The target is the NET domain of bromodomain-containing protein C631.02 from Schizosaccharomyces pombe.

Target sequence: RSLSVDIYPPITYEMQNELAEQCNYLSADQLSHVAEILRAALPHLRNTDEIEIDVSAMPPDVFYKVYYYVCKGDEIGAEAL

Starting nanobody, numbered sequentially along its chain: EVQLVESGGGLVQPGGSLTLSCAASGFTFSDYDMAWYRQAPGKKRELVAYIDTRGNKIYMKSVKGRFTISRDNAKNSVYLQMNSLRAEDTAVYYCAADRRGDYKTYWGQGTLVTVSS

Predicted starting complex, target first:
Amino acid sequence: RSLSVDIYPPITYEMQNELAEQCNYLSADQLSHVAEILRAALPHLRNTDEIEIDVSAMPPDVFYKVYYYVCKGDEIGAEAL
Amino acid sequence: EVQLVESGGGLVQPGGSLTLSCAASGFTFSDYDMAWYRQAPGKKRELVAYIDTRGNKIYMKSVKGRFTISRDNAKNSVYLQMNSLRAEDTAVYYCAADRRGDYKTYWGQGTLVTVSS
Repeated sequence: RSLSVDIYPPITYEMQNELAEQCNYLSADQLSHVAEILRAALPHLRNTDEIEIDVSAMPPDVFYKVYYYVCKGDEIGAEAL
Repeated sequence: EVQLVESGGGLVQPGGSLTLSCAASGFTFSDYDMAWYRQAPGKKRELVAYIDTRGNKIYMKSVKGRFTISRDNAKNSVYLQMNSLRAEDTAVYYCAADRRGDYKTYWGQGTLVTVSS
């Protein structure tokens, strides 16, 4: 049951749970970088000094950027997105 | 020597409020991002709220709209205002200090918050 036109693979419940769990262990550098990703992708956040991390509310492109950075810890996530 | 001392924990009824404080010493406070974490019995420690050196804040979904993190660089202190408390907020709350580019996180000893009717 593949989705033939999506740019991103479907985001699974397991991926969402993994990201939510890993966010509890982020360093200051990692949290700062996640905040940068969110502000760059979600214009309504650029004029606020508060961000909520809500994994289930992330658009797919934002989710994959954060997911690869946080959960895979690799350059592909930061560079590809 | 770095010290982080939390205070303000206690027993409170559901729907109640508490203010946690964390007094810091032994480092240049204004250079450090500050955070509150919590650990409930039998669970892993989890991030609650974070405030960077410029005052930008990050909240986890479970507390957004109920908890407010703030800092006072003149008093070397960080605060967590907790409103609309629920039983699931029961935990030991820890203050943490972290500096970007530094792989060392400083932790306080924790203060217990119990939300029970």

Every structure and every verdict on binding here comes from computation, and none from experiment.

What happens when the binder takes I58F and R100T together? The design scores far below the start. Beforehand, binder I58 lies against target L31 and I53, while binder R100 touches target A28, D29 and S32 and hydrogen-bonds to S32. Afterward, the binder cannot be placed reliably. A phenyl ring may crowd the hydrophobic patch, but either substitution could be responsible.

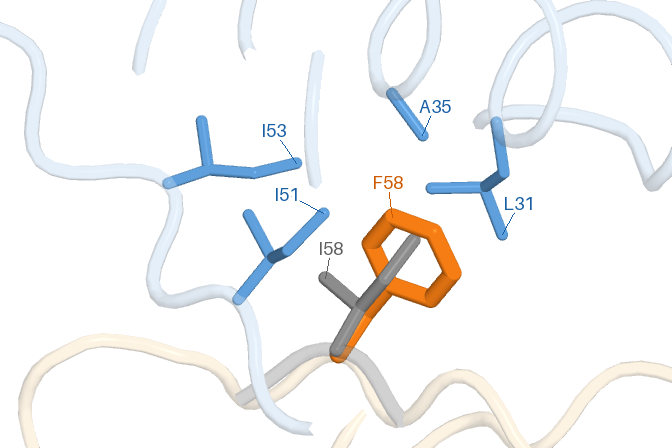
I58F beside target L31, A35, I51 and I53, with the old side chain gray, the new one orange and the target's residues blue. Each close-up shows one of several predicted models, with close polar atoms joined by dashes; the text goes by what most predictions agree on, which may be fewer bonds.

How does the starting design respond to G55D with D98E? Predicted affinity decreases. Binder position 55 only grazes target D49 either way, and binder E98 keeps the aspartate's hydrogen bond to the backbone of target A28. Elsewhere, binder N56 gains a hydrogen bond to target R39, but the losses include the salt bridge from binder K44 to target E21 and the backbone pairing of binder K61 with target I53.

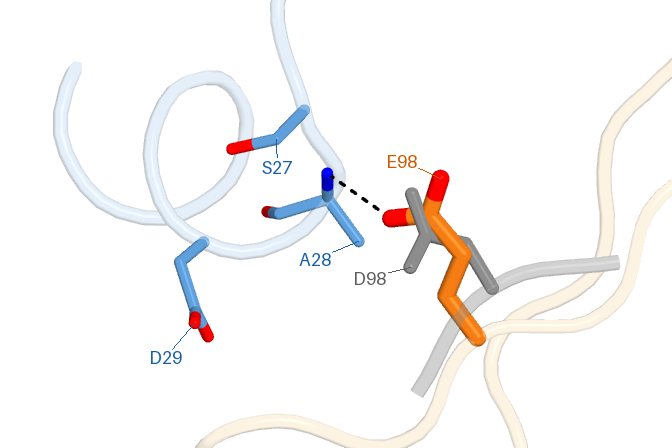
D98E with target S27, A28 and D29.

What about D102R and K104R, both in the binder's CDR3 loop? Predicted affinity increases, and this becomes the best design so far. Neither position holds a lasting contact before or after, so contacts do not explain the gain. The pair does make the binder more positive, which may suit a target rich in acidic residues.

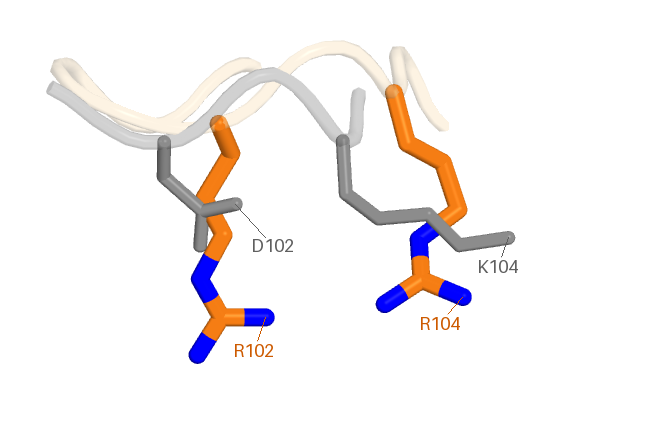
D102R and K104R, with no target residue near enough to draw.

With those arginines carried forward, what do G55N and R100I do? The predicted effect is negative. Binder position 55 still only brushes target D49. Binder R100 rests on target A28 and D29 and hydrogen-bonds to S32, whereas isoleucine hardly reaches D29 or S32. Losing a long, polar side chain here is a plausible cost, though the round does not separate the substitutions.

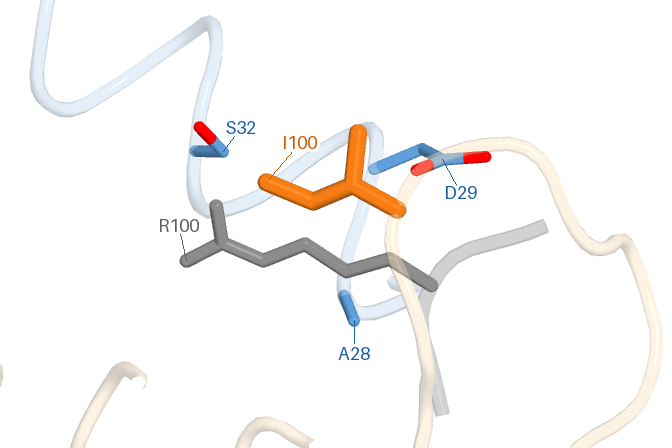
R100I with target A28, D29 and S32.

Where does N56R, alone in CDR2, leave the binder? It scores below the best design so far. The asparagine skims target R39 and D49. The arginine settles against D49 but brings its positive charge close to R39, and neighboring binder K57 loses its salt bridge to D49. Repulsion and the lost bridge probably outweigh the added contact.

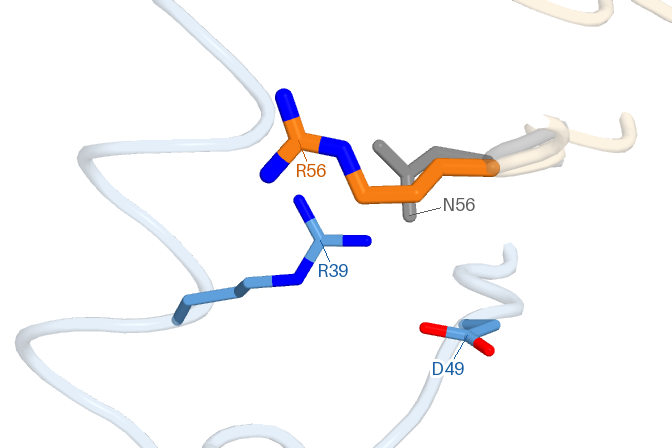
N56R with target R39 and D49.

Does Y103S, which trades a CDR3 ring for a small polar group, make a difference? Predicted affinity is slightly higher, and the serine is kept. Neither side chain engages the target consistently, so the contacts offer no reason for this small gain.

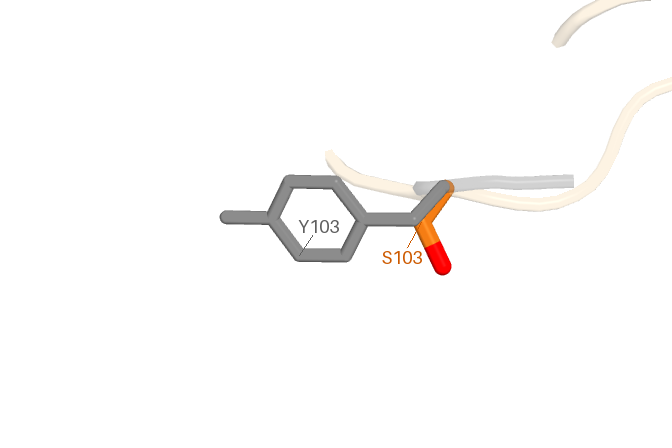
Y103S, with no target residue within drawing range.

What if that design now takes G55N with I58F? Predicted affinity is far lower. Binder G55 only grazes target D49 and binder I58 sits on target L31 and I53, but the variant yields no dependable binding arrangement. G55N appears in an earlier round without such a collapse, so suspicion falls on I58F. A rigid ring may not fit where a branched aliphatic side chain does.

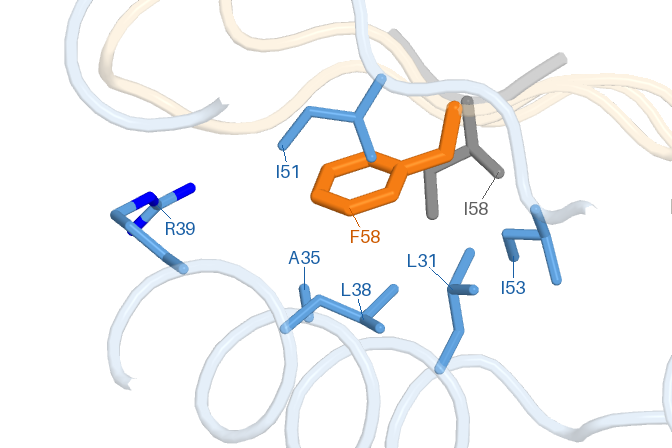
I58F among target L31, A35, L38, R39, I51 and I53.

What does D98E do by itself? Predicted affinity decreases. The glutamate preserves the packing and backbone hydrogen bond at target A28 and also touches target S27. However, binder R100 leaves A28, and binder L47 loses a backbone hydrogen bond to target N24, although other contacts form. Since the charge is unchanged, the extra length is the likely trouble.

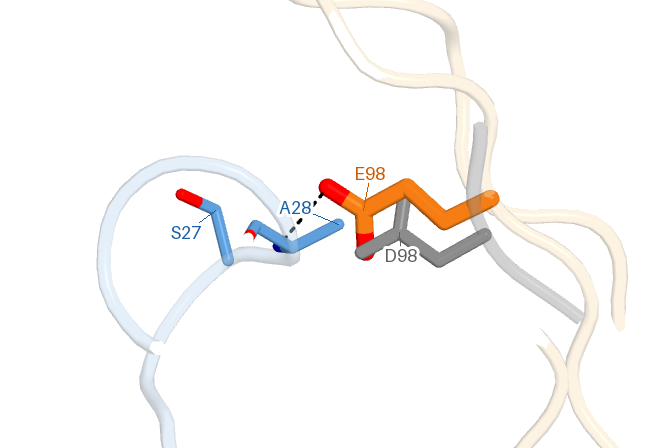
D98E with target S27 and A28.

How does reversing a CDR3 charge with R102E turn out? The design scores below the best so far. Neither residue makes steady contact with the target, though contacts shift elsewhere: binder K44 loses its salt bridge to target E21, and binder R45 gains one to target E79. Together with the earlier gain from the pair containing D102R, this suggests that position 102 favors positive over negative charge, perhaps acting at a distance.

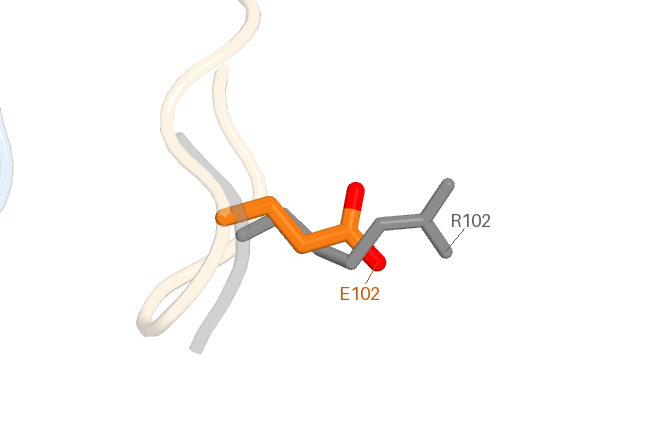
R102E, with the old binder laid onto the new pose and no target residue close enough to draw.

And what of K57R, which keeps the charge? Predicted affinity is lower. Like the lysine, the arginine pairs its backbone with target D49 and I51, forms a salt bridge to D49 and lies against target E50. It even adds a salt bridge to E50. The contacts do not account for the decline, a reminder that an extra interaction need not improve a design.

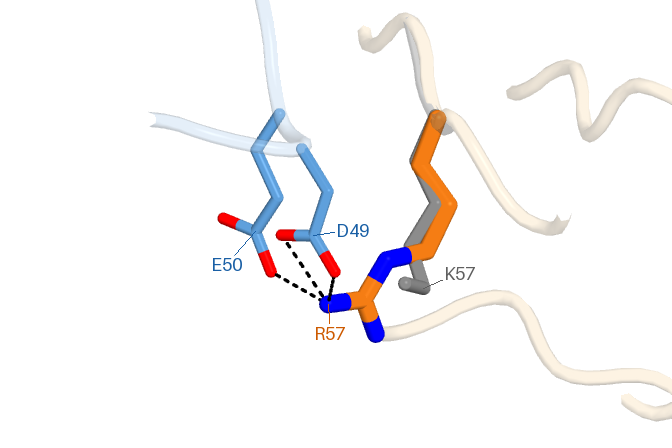
K57R with target D49 and E50.

What follows when D98W puts a large aromatic group in CDR3? Predicted affinity decreases sharply. Tryptophan spreads over target S27, A28 and L31 but gives up the aspartate's hydrogen bond to the A28 backbone. Binder K61 also loses its backbone pairing with target I53. Wider packing apparently cannot repay the disturbance to these polar contacts.

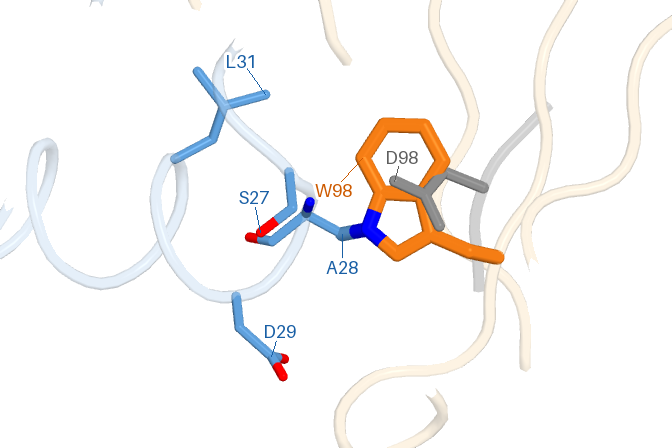
D98W with target S27, A28, D29 and L31.

How do N56G and D98E fare as a pair? They score far below the best design so far. Binder N56 lightly touches target R39, T48 and D49, and glycine retains only the faint touch on D49. Binder E98 again reaches target S27 while holding A28, which binder R100 releases. The drop exceeds that for D98E alone, suggesting that glycine adds a cost, possibly by loosening CDR2.

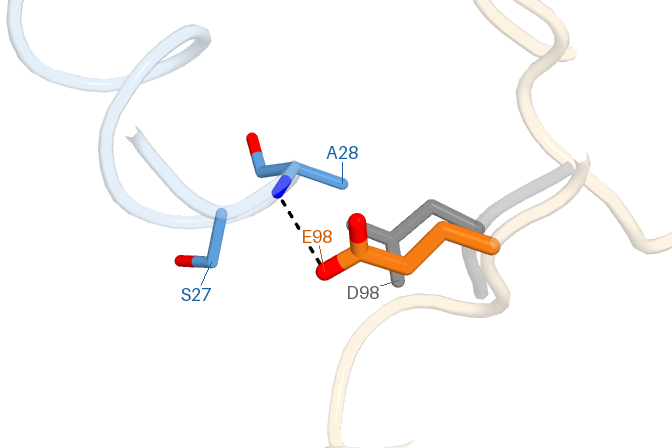
D98E beside target S27 and A28.

What does D98Y, a ring that carries a hydroxyl, bring? The predicted effect is strongly negative. Tyrosine contacts target A28 and D29 and hydrogen-bonds to D29, but the bond to the A28 backbone disappears, as does the salt bridge from binder K44 to target E21. Glutamate, tryptophan and tyrosine all exceed aspartate in size, so this site seems to prefer a short side chain.

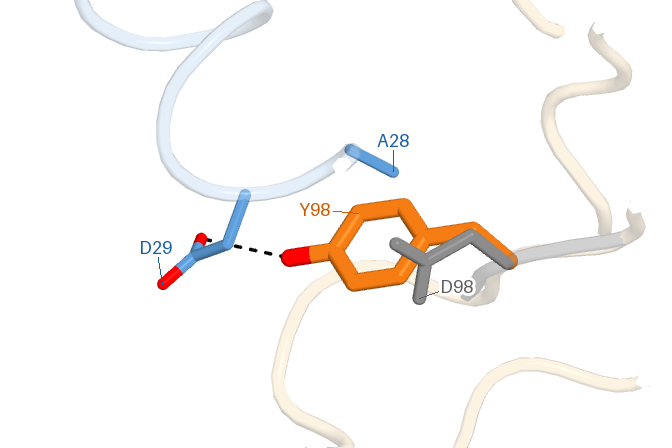
D98Y with target A28 and D29, the old binder laid onto the new pose.

What happens when G101N adds a side chain nearby? Predicted affinity is much lower. The backbone at this binder position still hydrogen-bonds to target D29, while binder R100 comes off target A28 and the contacts around target N24 rearrange. These shifts do not clearly explain so large a loss. Glycine may allow a loop shape that asparagine adopts less easily.

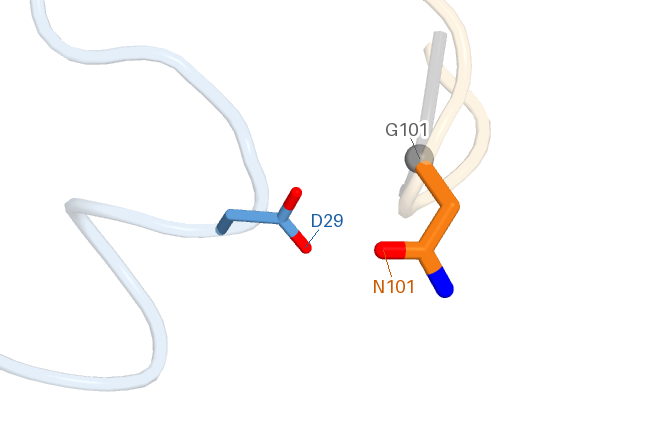
G101N with target D29.

Where do D52N and D98E together place the design? It scores below the best so far. Binder position 52, in CDR2, has no persistent target contact in either form, and binder E98 retains the packing and hydrogen bond at target A28. The links from binder K44 to target E21 and from the binder K61 backbone to target I53 are lost. The outcome resembles D98E alone, leaving the role of D52N unclear.

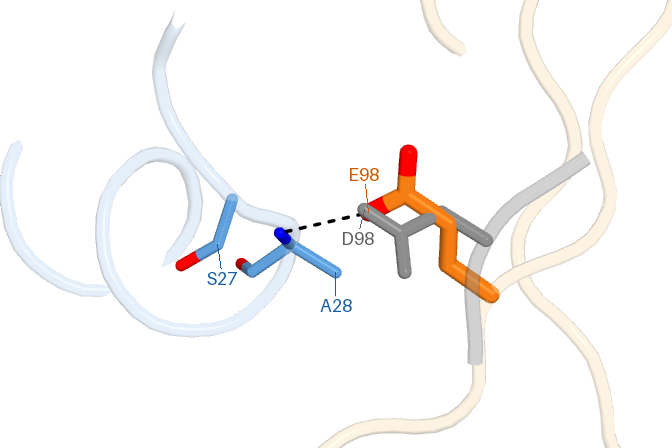
D98E next to target S27 and A28.

What comes of changing two CDR2 neighbors at once, with K57N and I58F? Predicted affinity decreases steeply. Binder K57 pairs its backbone with target D49 and I51 and forms a salt bridge to D49, while binder I58 rests on target L31 and I53. With both replaced, the modelled complex is too uncertain to interpret. Asparagine lacks the charge for that bridge, but all three designs carrying I58F lose their reliable placement, which points to the ring even though it is never tried alone.

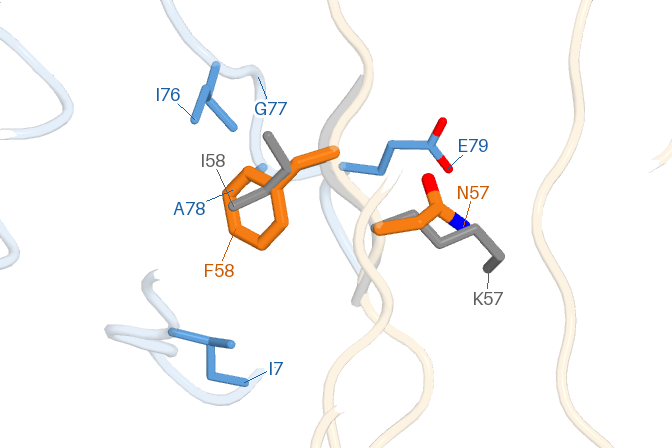
I58F and K57N with target I7, I76, G77, A78 and E79, the old binder laid onto the new pose.

What is the effect of T105K, near the end of CDR3? Predicted affinity increases slightly, and the substitution joins the best design so far. Threonine has no regular contact with the target, whereas lysine hydrogen-bonds to the backbone of target L26. Its longer side chain plausibly delivers a donor to a carbonyl that threonine cannot reach.

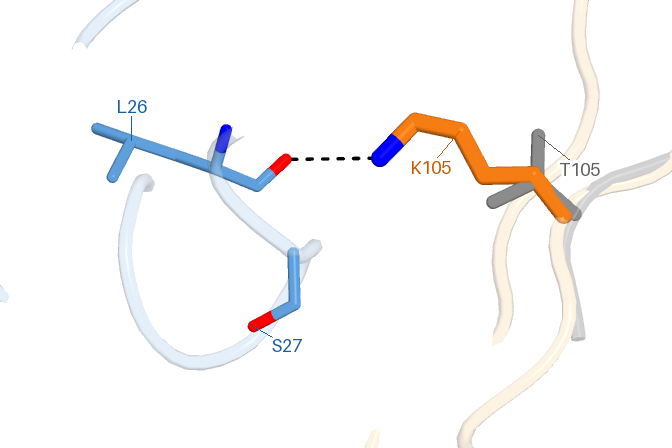
T105K with target L26 and S27.

How does the binder respond to D33V in CDR1 together with D98K? It scores far below the best design so far. Binder D33 only skims target A28, while binder D98 leans on A28 and hydrogen-bonds to its backbone. The variant has no trustworthy docked position. Lysine is longer than aspartate and cannot accept a hydrogen bond with its side chain, which fits the other losses at position 98, but D33V may share the blame.

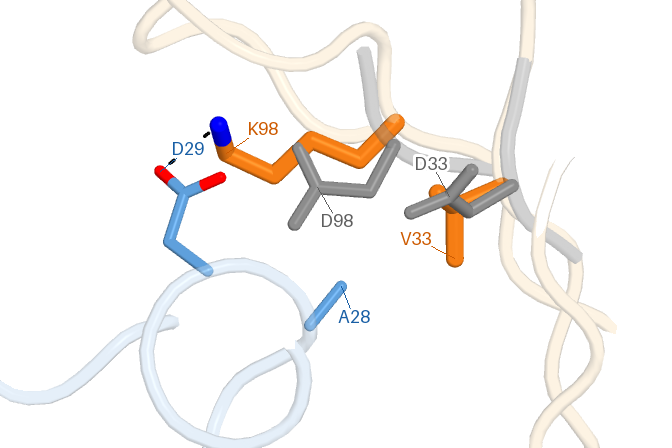
D98K and D33V with target A28 and D29, the old binder laid onto the new pose.

What do M34F in CDR1 and Y50F in CDR2 do together? The predicted effect is slightly positive, and both are kept. Binder position 34 has no lasting target contact in either form. Binder F50 lies on target A28 and L31 just as the tyrosine does, so the hydroxyl seems dispensable on this nonpolar patch, while binder R100 comes off A28. The contacts do not explain the gain, and neither substitution can take the credit alone.

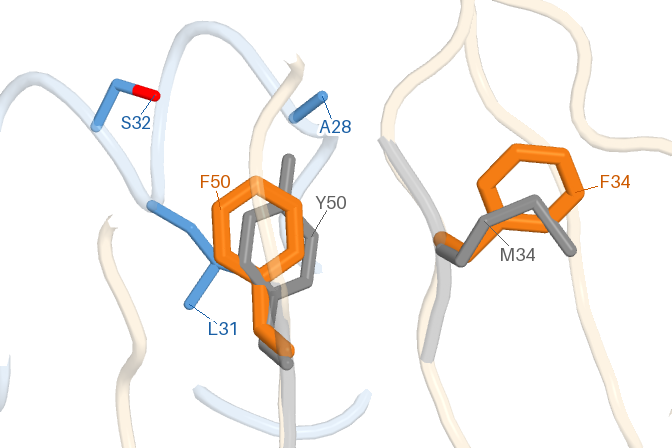
Y50F and M34F with target A28, L31 and S32.

The best design overall carries M34F, Y50F, D102R, Y103S, K104R and T105K. It scores far above the start, and its interface is predicted with confidence.

Final nanobody: EVQLVESGGGLVQPGGSLTLSCAASGFTFSDYDFAWYRQAPGKKRELVAFIDTRGNKIYMKSVKGRFTISRDNAKNSVYLQMNSLRAEDTAVYYCAADRRGRSRKYWGQGTLVTVSS

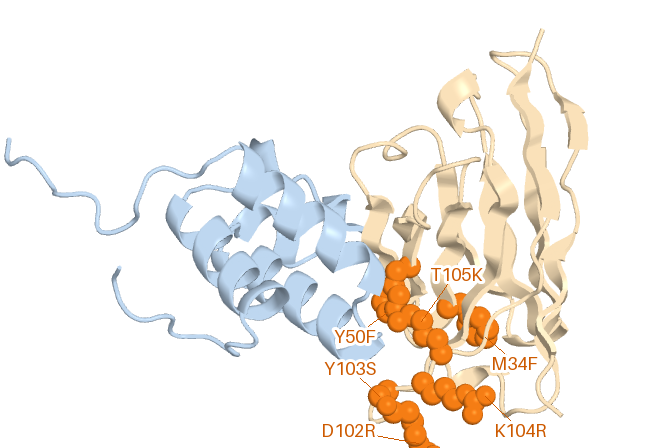
The whole final complex, with the target pale blue, the binder pale orange and the side chains that differ from the start as orange spheres.

So what does this target want from a binder? The predictions favor a binder strand laid alongside the target's own, with the backbones of binder K57, Y59 and K61 pairing with target D49, I51 and I53. Lysines meet the acidic surface: binder K57 bridges to target D49, K61 to D54, K64 to E50 and K44 to E21. Beside the strand, binder L47, F50, I58 and M60 cover the nonpolar patch of target A28, L31, A35 and I53, with isoleucine apparently preferred to a ring at position 58. Y59 and these framework residues are never varied, so their roles rest on modelled contacts alone.

In CDR3, the predictions favor a short aspartate at 98 for the backbone of target A28, glycine at 101 and probably arginine at 100 for target D29, and lysine at 105 for the backbone of target L26. Positive charge at binder position 102 also seems to help, even without direct contact. They disfavor larger side chains at 98, asparagine at 101, glutamate at 102, arginine at 57 or at 56 beside target R39, and every tested combination with phenylalanine at 58. On the whole, they favor leaving the central contacts intact and tuning the edges of the interface.